Our starting design is a nanobody set against a bacterial toxin of the RelE/ParE family, from a type II toxin-antitoxin system.

Target sequence: MQWRVAETRKVEKQLRRLPKNIQLIYRGLCDDIEQGGPTPFGWDSRPLKGYEDHYRITLAKKYRVIIHVVSPSIIVVKVAHRKDVYR

Starting nanobody, numbered sequentially rather than by an antibody scheme: QVKLQESGGGLVQPGESLTLSCAVSVRDFSKYILGWYRQAPGKQREMVASITRNGRTYYLDSVKGRFTVSRDNTKNTVKLQMNSLKPEDTAIYYCNAVAVRGGGAVHYWGQGTQVTVSS

This is the structural model for those sequences.
Amino acid sequence: MQWRVAETRKVEKQLRRLPKNIQLIYRGLCDDIEQGGPTPFGWDSRPLKGYEDHYRITLAKKYRVIIHVVSPSIIVVKVAHRKDVYR
Amino acid sequence: QVKLQESGGGLVQPGESLTLSCAVSVRDFSKYILGWYRQAPGKQREMVASITRNGRTYYLDSVKGRFTVSRDNTKNTVKLQMNSLKPEDTAIYYCNAVAVRGGGAVHYWGQGTQVTVSS
């Protein structure tokens, strides 16, 4: 199955504000999601409590990515520090 | 264990083109994110172009439409095609390889190649 990652305009802005090293890690995550889907091997991906077809993925311990699965697309809906990701 | 060697820099006039090439000595080239950074005198090193393991590209806004990054996984090379060069593109250009795992990123750098665009 070929997965495709898409980002909202809001997420594009969020990414630009993150530390450059986190942006690189995020790009690596997107590659692995396209290969292996919403729970790619080697990443801490968990279902988002209370949301259908949403996952939370950890970047470098302190950052979070929220994705919405609309097969075959995976839509990145938020990227933020863990303190801010649920606001 | 990871060695990067740039080539293709030089002196050109505004509007001309250059192609930079980087040979990357590793066992598993396909697992690296590759890119080009540059540093002009008195400025911080900045990303110019990046290409992921799946071929997705990212560019510095000021070079979009003029520069193209590509990779060849059979030859272990990454290239930067630089068209419509401007004096502000003058810098040392560095090849970069990044190993990414969920816990972080490890960067490897080439020695750099000078690009000078005269006015």

All structures and binding effects here are computed predictions, not experimental findings.

The binder sits mainly on a helical stretch of the target. In CDR2, its T52, R53 and N54 hydrogen-bond to target D31. R53 also forms salt bridges with target D31 and D32, N54 reaches target Q35, R56 pairs with target E34, and Y58 rests on target R27. In CDR3, V98 lies against target L24, while V100 and A105 meet target I25. Each round makes mutations in the incumbent, the best design so far, and is judged against it.

Is V100I+A105T predicted to bind more tightly than the starting design? No, predicted binding is weaker. Both CDR3 residues originally lean on target I25, and the model cannot place the variant with confidence. Extra bulk at 100 or a hydroxyl at 105 may suit this nonpolar spot poorly, but we cannot separate the two.

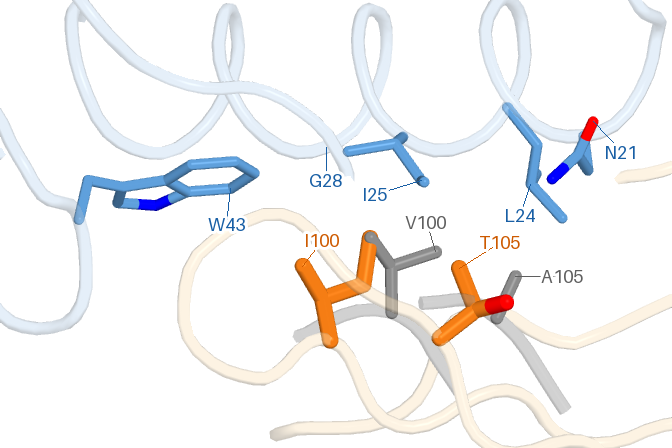
V100I+A105T near target N21, L24, I25 and W43, with old side chains in gray, new ones in orange and target residues in blue. Here and below, any dashes link polar atoms that lie close in one sampled model; a bond that most other predictions lack is treated as absent in the text.

Does R56K+A105V cost us any predicted binding? No, the prediction improves. In CDR2, K56 gives up the salt bridge to target E34 and only grazes target E7. In CDR3, V105 keeps alanine's contact with target I25 and extends to target N21. Fuller packing plausibly outweighs the lost charge pair, though neither mutation is tested alone. Both carry forward in the new incumbent.

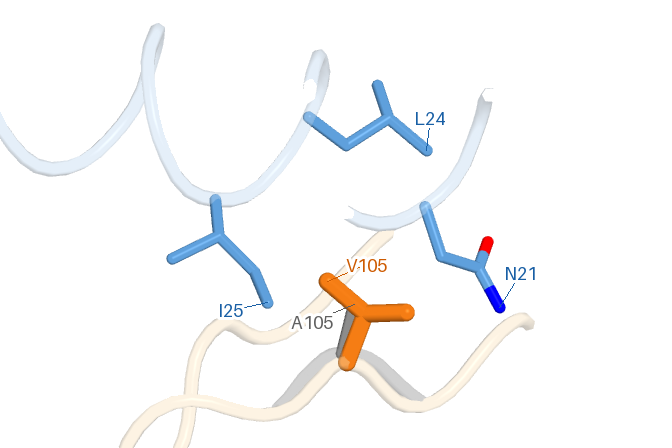
A105V beside target N21, L24 and I25.

Would a colleague be right to expect poorer binding from S50N+G103L? No, computed binding is comparable. Binder S50 scarcely reaches target R27, whereas N50 hydrogen-bonds to it. In CDR3, G103 brushes target A60, whereas L103 lies against target K61. These new contacts bring no clear net gain, so the incumbent stays.

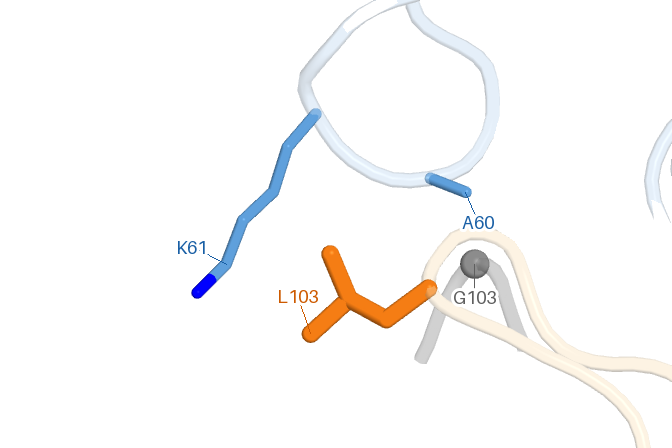
G103L beside target A60 and K61.

Does T52V leave modelled binding unchanged? No, it drops sharply. The CDR2 threonine hydrogen-bonds to target D31, and with valine no reliable pose emerges. Valine has nearly the same shape but puts a methyl in place of the hydroxyl, so we can infer that the hydrogen bond matters.

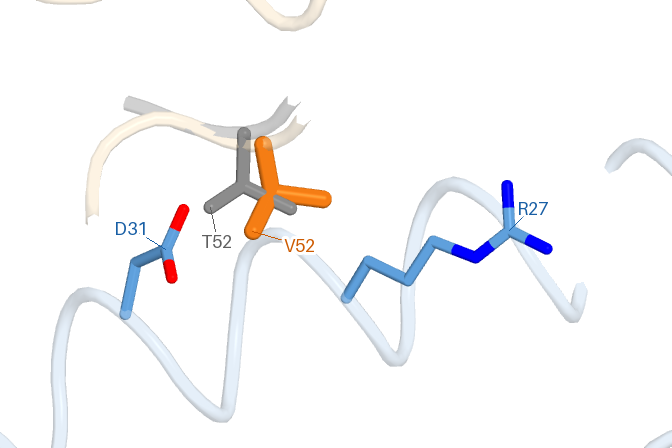
T52V beside target R27 and D31.

Can you tell me whether N54D+Y58N compromises predicted binding? It does, severely. In the incumbent, N54 sits against target D31 and hydrogen-bonds to its backbone and to target E34 and Q35, while Y58 covers target R27. The variant has no dependable placement. Aspartate brings negative charge to an acidic patch and asparagine lacks tyrosine's ring, so either could be responsible.

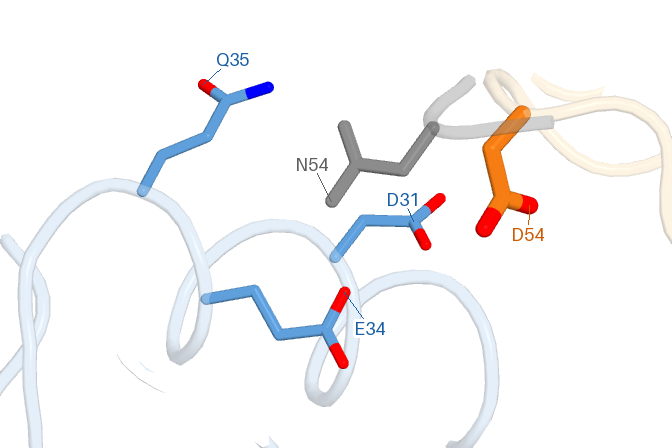
N54D beside target D31, E34 and Q35.

Should we expect I33L+V100L to bind more tightly than the incumbent? No, computed binding is far weaker. In CDR1, I33 only skims target L24, R27 and G28, while in CDR3, V100 nestles against target I25 and W43. The model finds no convincing arrangement for the variant. Both positions stay hydrophobic, which suggests a problem of shape, though we cannot say at which one.

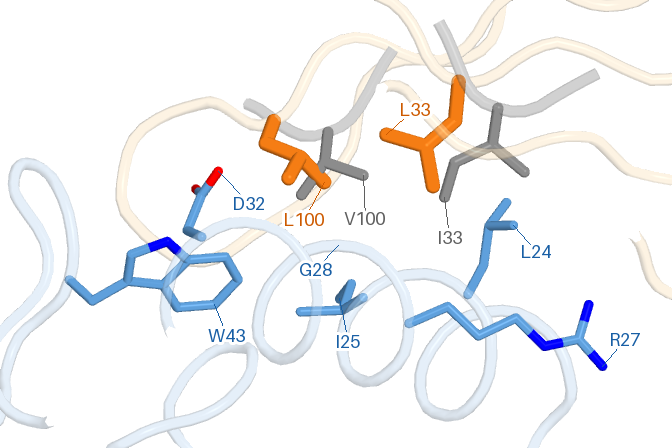
I33L+V100L among target L24, I25, R27, G28, D32 and W43.

Does N54S cost us anything in modelled binding? Yes, a great deal. Asparagine's network with target D31, E34 and Q35 gives way to an uncertain pose. Serine can still form hydrogen bonds, but it is probably too short to span the same partners. This time the loss belongs to position 54 alone.

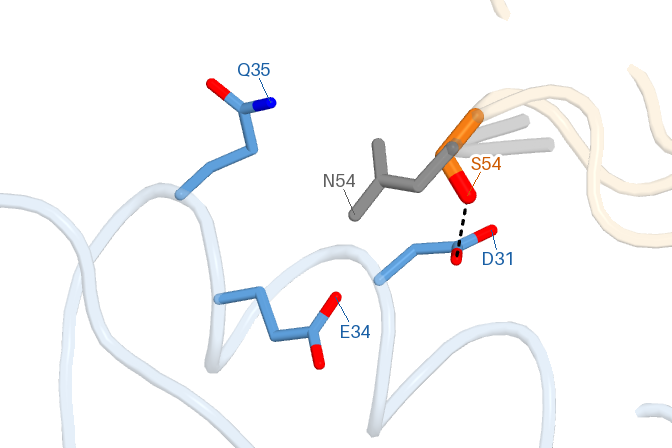
N54S beside target D31, E34 and Q35.

Is it true, as a colleague might predict, that V100T binds more poorly? Yes, and by a wide margin in the model. Valine fits against target I25 and W43, while the threonine variant cannot be positioned reliably. Size hardly changes, so the likely difficulty is a hydroxyl facing nonpolar neighbors. Set beside T52V, this shows how similar shapes can need opposite chemistry at different sites.

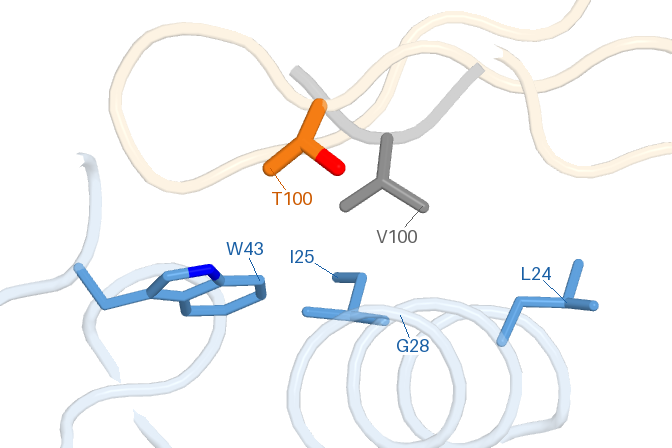
V100T beside target L24, I25, G28 and W43.

Does N54Q leave predicted binding where it is? No, it falls steeply. Glutamine keeps the amide that asparagine offers to target D31, E34 and Q35, yet the model settles on no trustworthy complex. Its extra methylene presumably carries that group out of register, so reach seems to count along with chemistry.

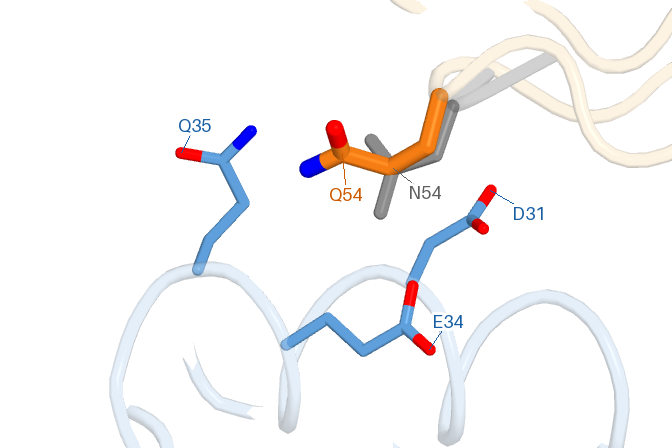
N54Q beside target D31, E34 and Q35.

Would you say T52K+Y58D compromises computed binding? Yes, heavily. On paper, the new CDR2 charges complement the target, with lysine near D31 and aspartate near R27. But they replace threonine's short hydrogen bond and tyrosine's broad packing surface, and no credible pose results. Charge matching apparently cannot stand in for fit here, although the share of each mutation is unknown.

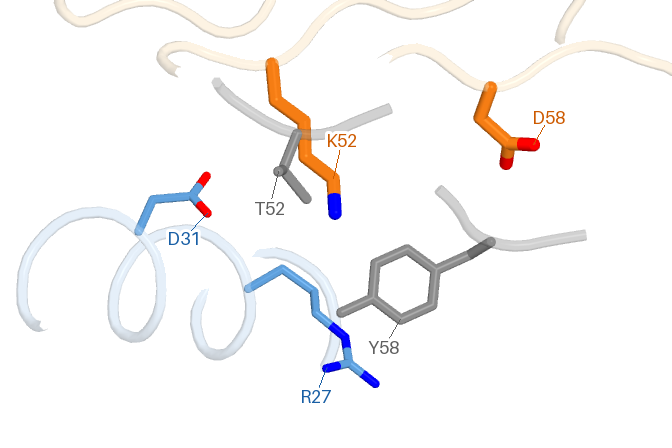
T52K+Y58D beside target R27 and D31.

Is N54Y predicted to hold the target more tightly than the incumbent? No, modelled binding is weaker, though the drop is smaller than with serine or glutamine. Again the contacts with target D31, E34 and Q35 give way to a doubtful placement. A large ring probably cannot reproduce the compact amide's hydrogen bonds. The contacts do not tell us why it suffers less.

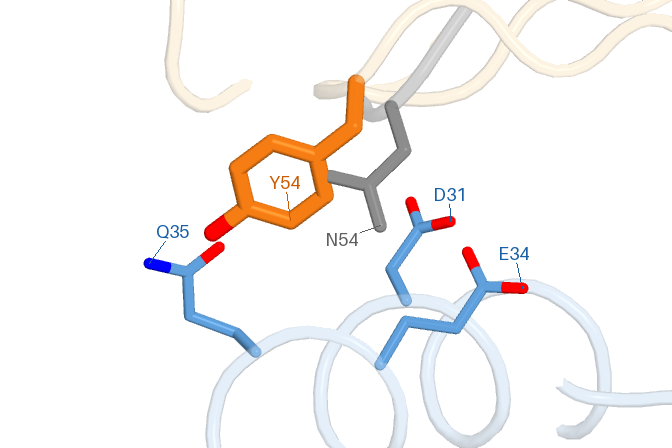
N54Y beside target D31, E34 and Q35.

Does I33F cost us any computed binding? No, it brings a gain. Where isoleucine only skims target L24, R27 and G28, phenylalanine presses against them. Glycine leaves room on a helix surface, and the ring plausibly fills it. CDR2 adjusts too: R53 loses its packing on target G28 and D31 and its salt bridge to D31, while N54 gains a hydrogen bond from its backbone to D31 and packing on target Q35. F33 joins the incumbent.

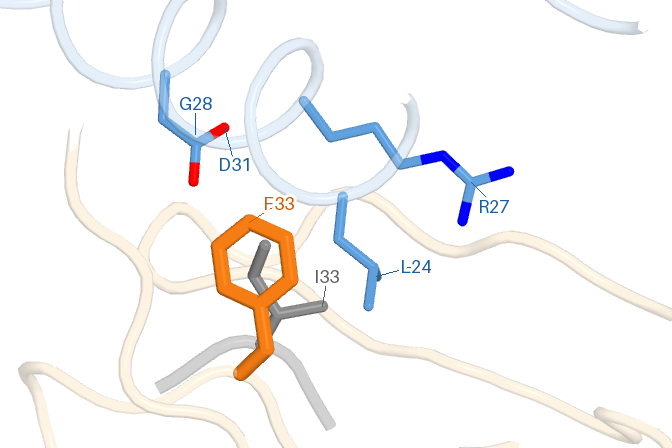
I33F beside target L24, R27, G28 and D31.

Suppose a colleague expects R101P+G102R to bind more poorly: does the model agree? Yes, predicted binding is much worse. In CDR3, R101 makes only glancing contact with target I25 and W43, while G102 forms a backbone-to-backbone hydrogen bond with target A60. The variant's pose is unresolved. Proline at 101 might bend the loop unfavorably, or arginine at 102 might crowd it.

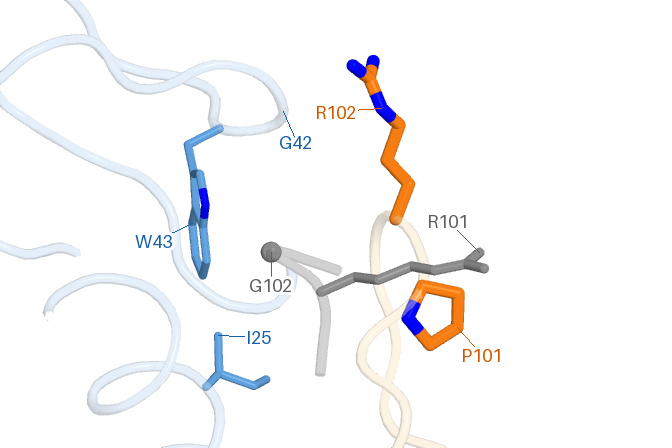
R101P+G102R, laid onto the earlier design's pose, near target I25, G42 and W43.

Does G102P leave predicted binding unchanged? No, it rises substantially. Proline keeps glycine's backbone hydrogen bond with target A60 and adds packing against target W43. Proline rings often sit well on aromatic side chains, and replacing flexible glycine may also hold CDR3 nearer its bound shape. P102 is carried into the new incumbent.

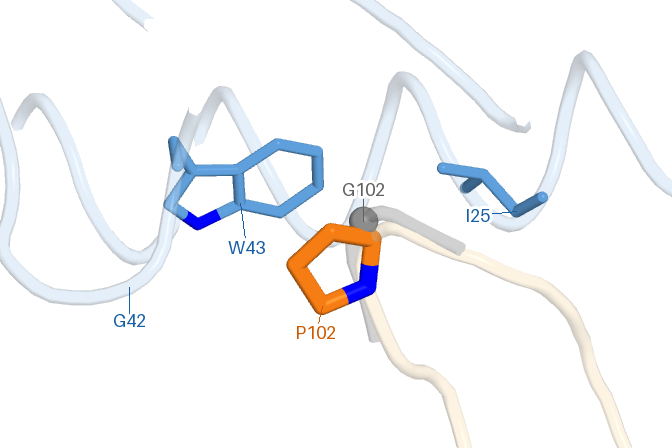
G102P near target I25, G42 and W43.

Can you tell me whether P102W compromises modelled binding? Yes, greatly. Tryptophan retains the backbone bond to target A60 and the contact with target W43, and it also packs against target A60 and K61. The contacts alone therefore do not explain the loss. Perhaps proline's compactness and backbone restraint are worth more than the added surface.

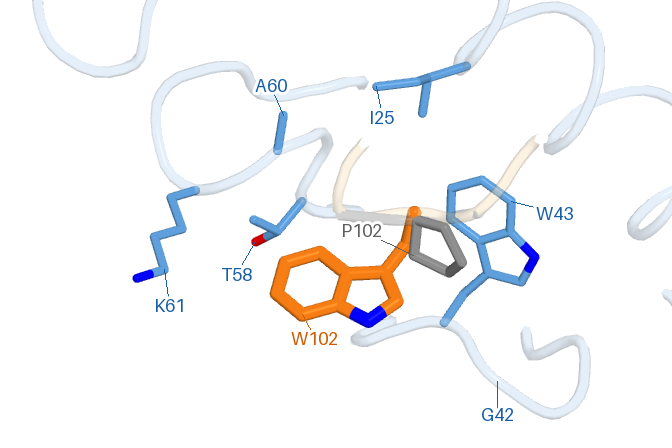
P102W among target I25, G42, W43, T58, A60 and K61.

Do we predict tighter binding for Y58G than for the incumbent? No, predicted binding is weaker. The CDR2 tyrosine lies against target R27, whereas glycine makes no lasting contact with the target. This single mutation suggests that the ring earns its place, as aromatics often do beside arginine, though glycine may also loosen the binder's backbone.

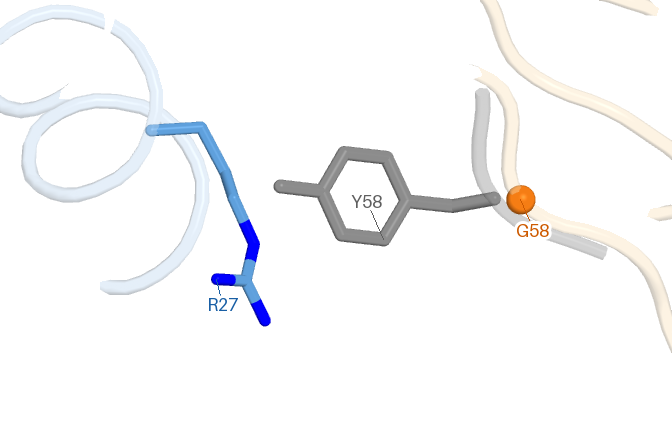
Y58G beside target R27.

The best design overall is the incumbent reached with G102P, carrying I33F+R56K+G102P+A105V. It is predicted to bind far better than the start, and its interface is modelled with confidence.

Final nanobody: QVKLQESGGGLVQPGESLTLSCAVSVRDFSKYFLGWYRQAPGKQREMVASITRNGKTYYLDSVKGRFTVSRDNTKNTVKLQMNSLKPEDTAIYYCNAVAVRPGGVVHYWGQGTQVTVSS

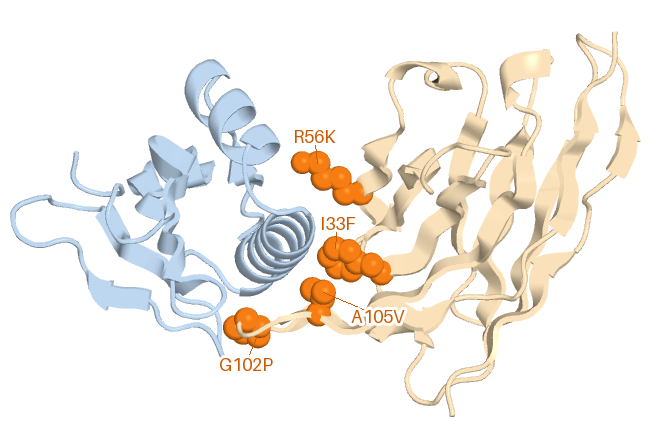
The whole final complex, with the target in pale blue, the binder in pale orange and side chains that differ from the start as orange spheres.

So what does this target want from a binder? At its acidic patch, the predictions favor precisely sized polar groups in CDR2: threonine at 52 for target D31, and asparagine at 54 for target D31 and Q35. Binder R53, never mutated, supports them by bonding to target G28 and D31 and pairing with D32. Beside that patch they favor aromatic rings, with F33 over target L24, R27 and G28, and Y58 against target R27.

In CDR3, the predictions favor compact nonpolar residues. P102 rests on target W43 while keeping the backbone bond to target A60. V105, which arrives together with K56, covers target N21 and I25, and binder H107 also hydrogen-bonds to N21. Valine remains the best residue tried at 100, although it is not among the final design's main contacts.

The predictions argue against removing the hydroxyl at 52, resizing the amide at 54, stripping the ring from 58, adding a hydroxyl at 100 or putting a bulky residue at 102. Above all, they favor side chains that fit their spot, since extra contacts and complementary charges do not by themselves improve modelled binding.